User: The target is a bacterial thioredoxin-dependent peroxiredoxin.

Target sequence: MLEAGTKAPDFTLMNQDGQGVSLGDFKGKRVILYFYSKDNTPGCSKQACGFAELYPHFREQGAEVIGISKDSVGSHQKFAEKYQLPFILLADPELEAIQAYDVWQEKNNYGKKSMGVVRTTYLIDEEGIIQKVFKRVRAAENPEKMLAALL

Starting minibinder: FSPSMSFDEFIYELMRQSRAILRIEDKREFARELRRFIRATEVMMGEPRNRRMVLKFWRVLEEQLRRM

The predicted pose of the binder on its target:
Amino acid sequence: MLEAGTKAPDFTLMNQDGQGVSLGDFKGKRVILYFYSKDNTPGCSKQACGFAELYPHFREQGAEVIGISKDSVGSHQKFAEKYQLPFILLADPELEAIQAYDVWQEKNNYGKKSMGVVRTTYLIDEEGIIQKVFKRVRAAENPEKMLAALL
Amino acid sequence: FSPSMSFDEFIYELMRQSRAILRIEDKREFARELRRFIRATEVMMGEPRNRRMVLKFWRVLEEQLRRM
């Protein structure tokens, strides 16, 4: 994982509406940047719904929420519609941001090894510097943890 | 704090009061206000979602006190 004090890697990825979004678009705001494995899985849905419920409070604090997975734009569009997600989902099928943020790692699933996204959340300050990193987060608790992290 | 607060009111008060404590420079005053905050938020611990939130806010404040 990238460490606190590191400049957050730039990216430009398509959101759920097919629009290009860059990290630089959010200079002057804190960014909660979270990485998850796959749309519509129970854990990832729980995490997304938690961010959605708390989203007004993140915005009140001057923070933006951005979720990144390897799913397509079309998948993100359906996911956001299904759960009424008000925040940005970015499609990273080429694993550009996922690899640049060092969240694409070997996982051991019941003795079977495969590559996957480690559920990770970065808090990025108003100048684009990583302020905190939360590794291997629990999907249900991560949104609440991120709100406390804005203190 | 009251169990009858809406979730949004509860979150607003958690943020507001925690920030007020974080501005305290004197360690003894910080500790005293943190104890008061913990007592005040205990009434919210009955509902699991509120409990999870309160514990996360306590942890942030306790870690700051430790660094002082």

Advisor: All the structures and binding outcomes here come from computation, and none from measurement.

User: What do D8->K and I11->W do together in the binder's helix 1?

Advisor: The predicted effect is strongly negative. In the starting design, D8 hydrogen-bonds to target H57, and I11 rests against target H57 and L147. The mutant cannot be placed reliably on the target, so it has no contacts to compare. Tryptophan may be too bulky here, but neither mutation can be blamed alone.

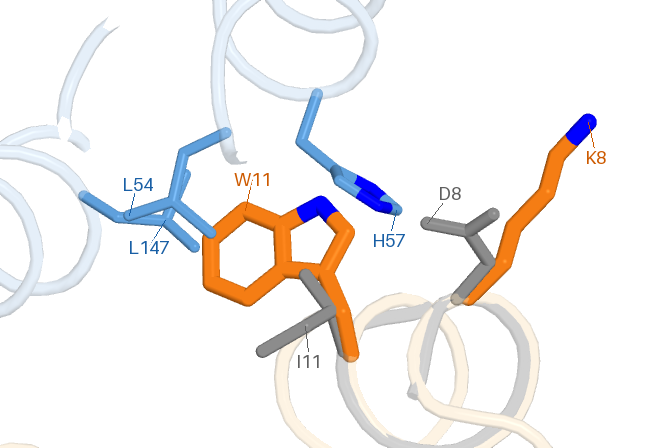
D8->K and I11->W are laid onto the earlier pose, with old side chains in gray, new ones in orange, and target L54, H57 and L147 in blue. Only one of the repeated predictions is pictured each time, with dashes for its possible hydrogen bonds; the description keeps to bonds found in a majority of the models.

User: What about Y12->R in the same helix?

Advisor: It is predicted to stabilize the complex. The tyrosine only grazes target H57, whereas arginine lies against it and forms a salt bridge with target E60. That charge pairing probably explains the gain, even though binder R52 loses contact with target E141. This mutant becomes the running best.

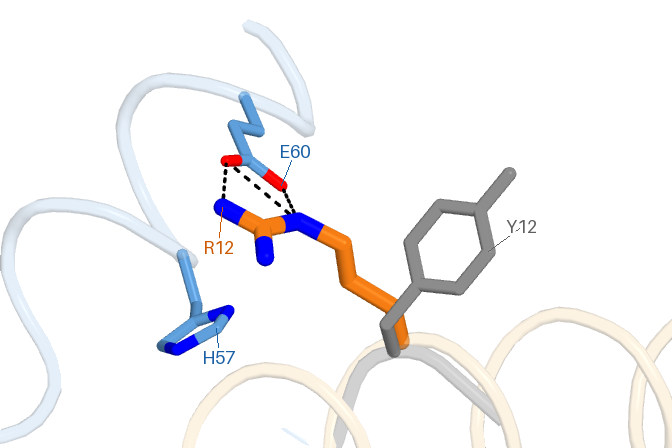
Y12->R is shown with target H57 and E60.

User: How does M15->F fare, a turn further along?

Advisor: By the model, this mutant is more likely to bind. Phenylalanine keeps methionine's contacts with target Q61, L147 and L151 and also reaches L150, so the broad ring seems to cover this leucine patch better. Elsewhere, binder R12 shifts its packing from target H57 to E60, and binder F7 and M53 lose touch with target E53 and L54, respectively. F15 joins R12 in the running best.

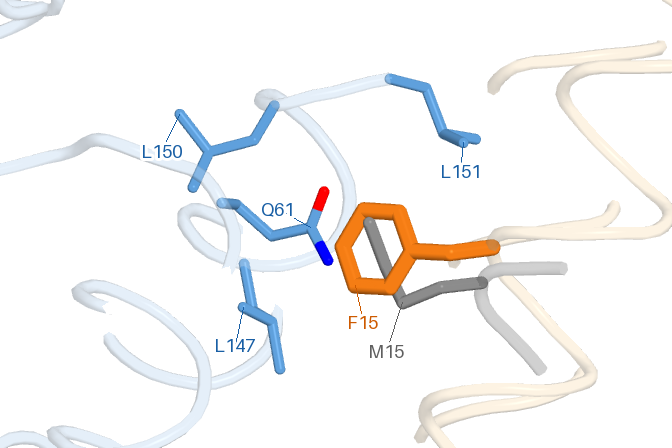
M15->F appears with target Q61, L147, L150 and L151.

User: And F57->L, in the binder's helix 3?

Advisor: The predicted effect is negative. Both side chains touch target A148 and L151, but in the mutant, binder F15 loses target L150 and binder V60 loses target A148. Leucine's smaller size may unsettle the surrounding packing, despite new contacts from binder R19 and K56. F57 stays.

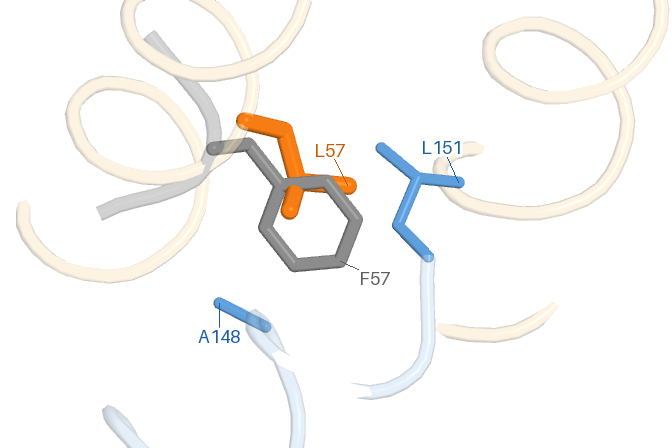
F57->L is drawn beside target A148 and L151.

User: What happens with R12->H plus F15->L in helix 1?

Advisor: The pair is predicted to destabilize the complex and is not kept. Histidine touches target H57 and hydrogen-bonds to target E60, but the salt bridge is gone. Leucine retains target Q61 while losing L147, L150 and L151. Either loss could matter, and added contacts from binder helix 3 do not appear to compensate.

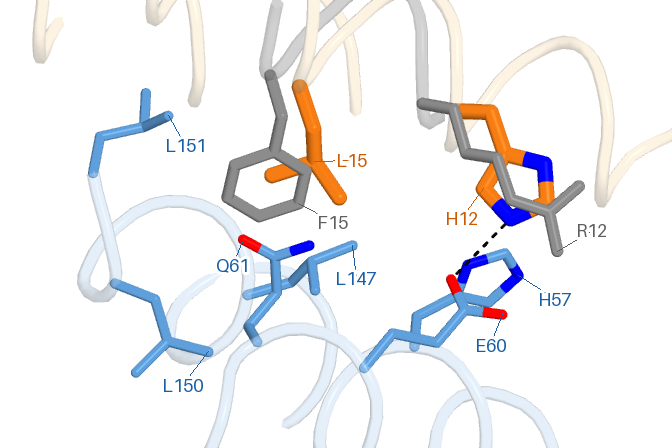
R12->H and F15->L are shown with target H57, E60, Q61, L147, L150 and L151.

User: What does F15->L do by itself?

Advisor: It also makes binding less likely, by the model, so F15 remains. Leucine again touches only target Q61, this time with binder R12 still present. Losing the hydrophobic contact with the target's leucines therefore looks sufficient to do harm, while the effect of R12->H remains unresolved.

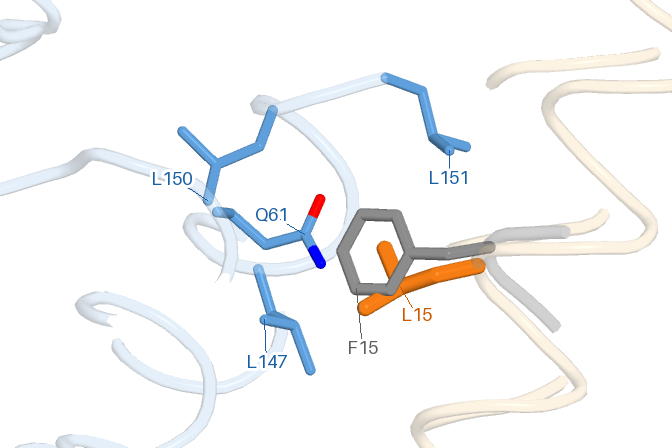
F15->L appears alongside target Q61, L147, L150 and L151.

User: How about M53->L with K56->A in helix 3?

Advisor: Their predicted effect is positive. Position 53 keeps target E144 and trades target L147 for L54. Alanine still touches target E144 and K145, giving up lysine's salt bridge with E144 but perhaps easing repulsion from K145. Binder F7 and R49 gain packing against target E53, and binder R52 gains a hydrogen bond to the backbone of target A140. The credit cannot be divided, and both mutations enter the running best.

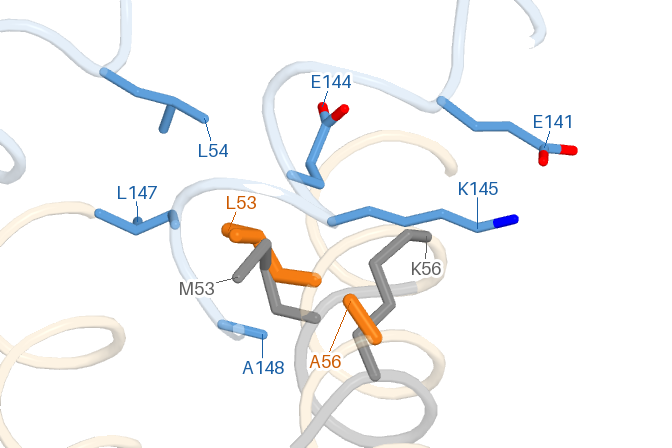
M53->L and K56->A are drawn with target L54, E141, E144, K145, L147 and A148.

User: What comes of R19->W in helix 1 with F57->W in helix 3?

Advisor: This mutant is far less likely to bind, by the model, and is set aside. In the running best, R19 hydrogen-bonds to target Q61 and the backbone of L150, despite the target's positive R30 nearby, while F57 meets target A148 and L151. No dependable arrangement emerges for the mutant. Lost hydrogen bonds or crowding by either large ring could be responsible.

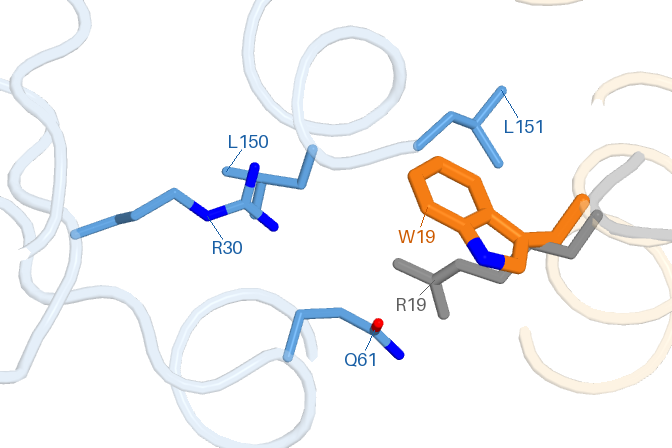
R19->W is overlaid on the earlier pose near target R30, Q61, L150 and L151.

User: And L55->F, in helix 3?

Advisor: The predicted effect is neutral. Neither residue makes lasting contact with the target, which probably explains why the extra bulk matters little. The running best keeps L55.

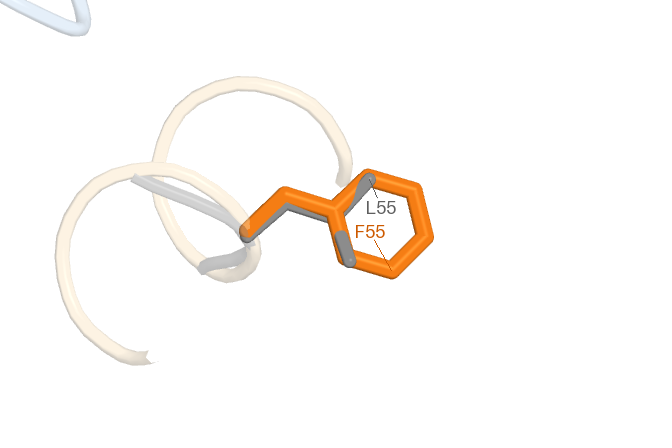
L55->F is shown with no target residue close enough to draw.

User: What about V60->R, further along that helix?

Advisor: Predicted binding is about the same, and V60 stays. Arginine preserves valine's contacts with target A148 and L151, plausibly through the hydrocarbon part of its side chain. Its charge sits near target K132, and binder F15 and A56 lose target L150 and K145, respectively, yet no clear penalty follows.

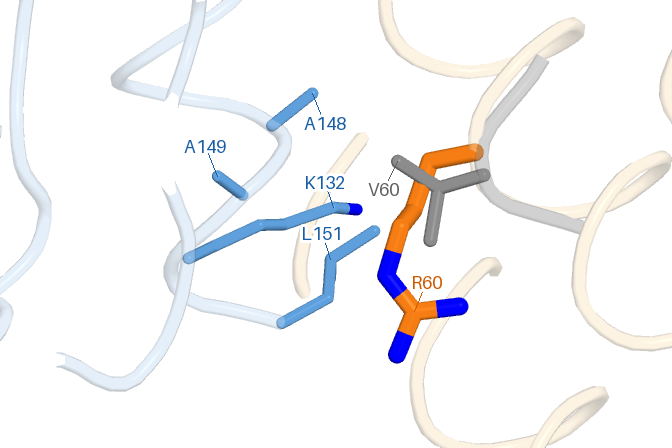
V60->R appears with target K132, A148, A149 and L151.

User: How does S18->I in helix 1 turn out?

Advisor: It is predicted to destabilize the complex, so S18 is retained. Isoleucine touches target L151 just as serine does, but binder L22 loses that same leucine and binder F15 loses target L150. A larger, branched side chain may get in its neighbors' way, even though its chemistry suits a hydrophobic patch.

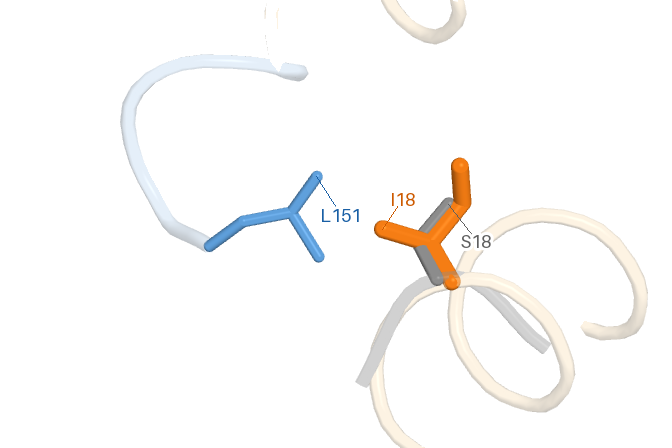
S18->I is drawn next to target L151.

User: What does I11->Q do in that helix?

Advisor: Its predicted effect is large and negative. Glutamine stays against target H57 and adds hydrogen bonds to H57 and E60, but loses isoleucine's contact with target L147. Packing also shifts around binder F7, L22 and L53. The likely lesson is that hydrogen bonds, which must compete with water, cannot replace a well-fitted hydrophobic side chain here. I11 stays.

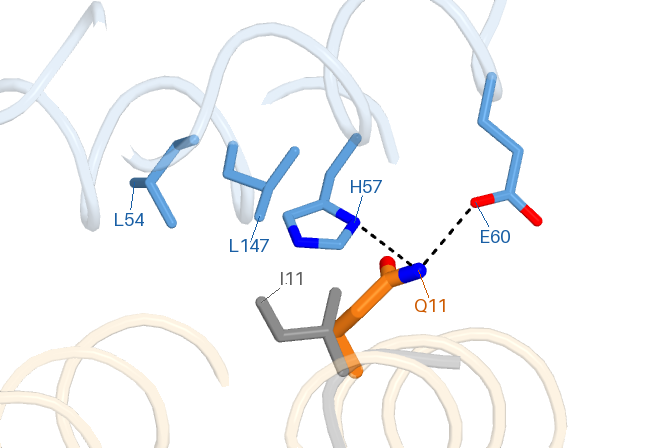
I11->Q is shown among target L54, H57, E60 and L147.

User: And I38->Q, in the binder's helix 2?

Advisor: By the model, binding is about as likely as before. Position 38 has no persistent target contact with either residue, and although binder F7 loses target E53, this seems to cost little. The mutation is not carried forward.

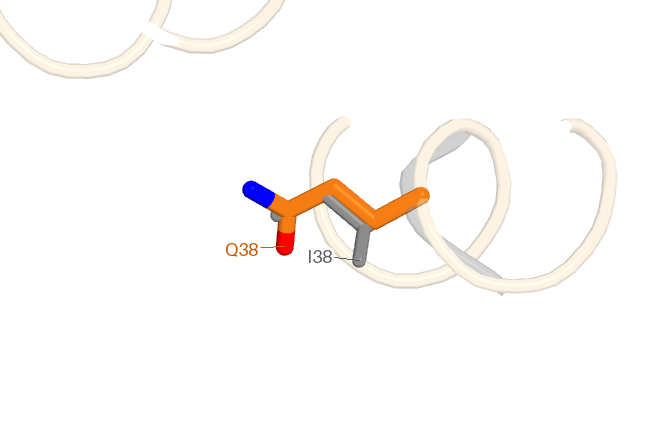
I38->Q appears with no target residue within drawing range.

User: What about F15->H in helix 1 together with R52->L in helix 3?

Advisor: The predicted effect is negative, leaving the running best unchanged. Histidine keeps target Q61, L147 and L151 but misses L150, and it is more polar than phenylalanine. Leucine at 52 merely touches target E144, whereas arginine forms a salt bridge with it, contacts target E141 and hydrogen-bonds to the backbone of target A140. Both mutations plausibly contribute, but their shares are unknown.

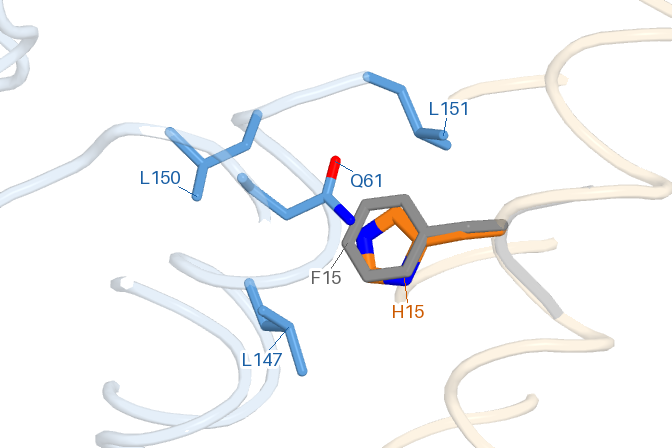
F15->H is drawn with target Q61, L147, L150 and L151.

User: How do D8->S and S18->A fare in helix 1?

Advisor: Together they leave the predicted stability essentially unchanged, and neither is adopted. Serine at 8 keeps the hydrogen bond to target H57, though not aspartate's packing, and alanine at 18 still touches target L151. This suggests that position 8 can do without a negative charge and position 18 without a hydroxyl.

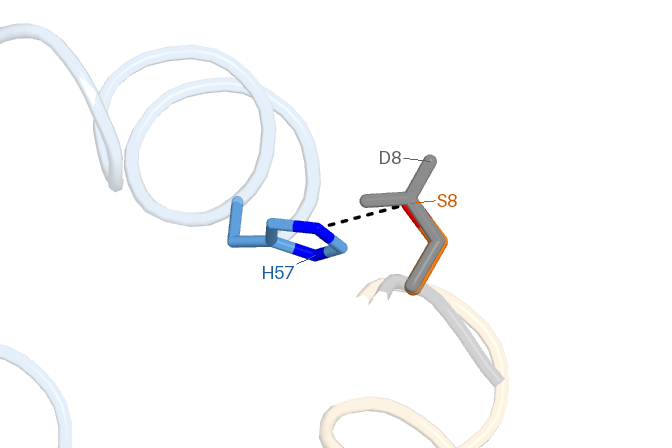
D8->S is shown beside target H57.

User: What if S18->I in helix 1 is paired with R52->N in helix 3?

Advisor: The pair is predicted to destabilize the complex greatly and is not kept. Isoleucine still touches target L151, but binder F15 and L22 lose the same contacts as with S18->I alone, and binder R19 loses its hydrogen bond to the backbone of target L150. Asparagine preserves arginine's contacts with target A140, E141 and E144, except for the E144 salt bridge. Since S18->I alone does less harm, losing that charge pair probably adds to the damage.

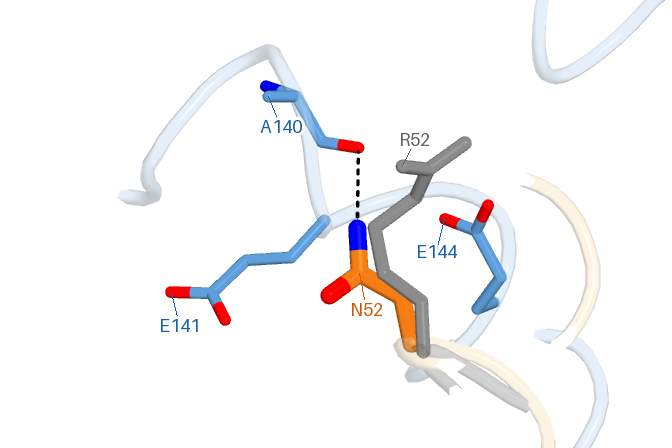
R52->N appears with target A140, E141 and E144.

User: What does E47->K do, in a binder loop?

Advisor: It has no appreciable predicted effect, and E47 stays. Neither side chain engages the target consistently, which may be why reversing the charge is tolerated. Binder L53 loses contact with target L54 without an evident cost.

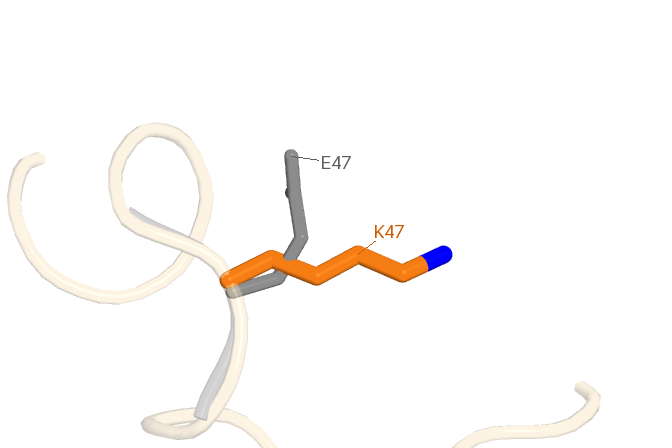
E47->K is shown with no target residue near enough to include.

User: Which design is best overall?

Advisor: It is the one carrying Y12->R, M15->F, M53->L and K56->A, which by the model is far more likely to bind than the starting design and has a confidently predicted interface.

Its sequence is: FSPSMSFDEFIRELFRQSRAILRIEDKREFARELRRFIRATEVMMGEPRNRRLVLAFWRVLEEQLRRM

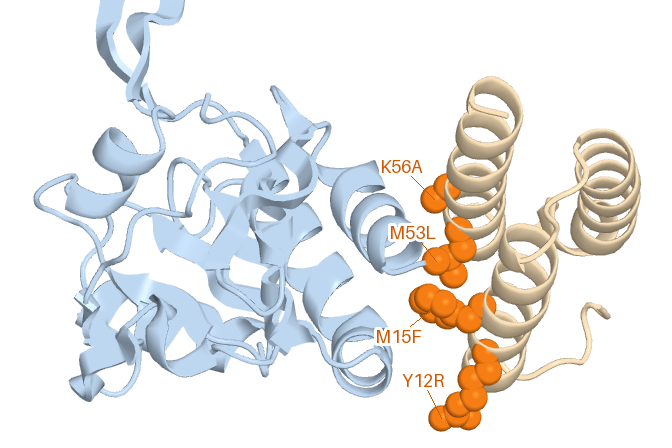
The whole final complex is shown with the target in pale blue, the binder in pale orange, and side chains that differ from the start as orange spheres.

User: What does this target want from a binder?

Advisor: The predictions favor closely fitted hydrophobic packing from binder helices 1 and 3 over target L54, L147, A148, L150 and L151. On the binder, that means isoleucine at 11 and phenylalanine at 15 and 57, supported by F7, L22, L53 and V60, with a small residue such as serine or alanine at 18. L53 and A56 are favored as a pair.

Around this center, the predictions favor arginine at binder positions 12 and 52, facing target E60 and E144. The best design also has salt bridges from binder R49 to target E53 and from binder E63 to target K132, plus hydrogen bonds from binder D8 and R19, though no mutant isolates their value.

The changes to avoid in the binder are polar glutamine at 11, the smaller leucine at 15 or 57, bulky isoleucine at 18 and, probably, loss of the charge at 52. Tryptophan at 11, 19 or 57 is suspect, although it appears only in paired mutations. Positions 38, 47 and 55 lack stable target contacts, and the mutations there offer no predicted gain.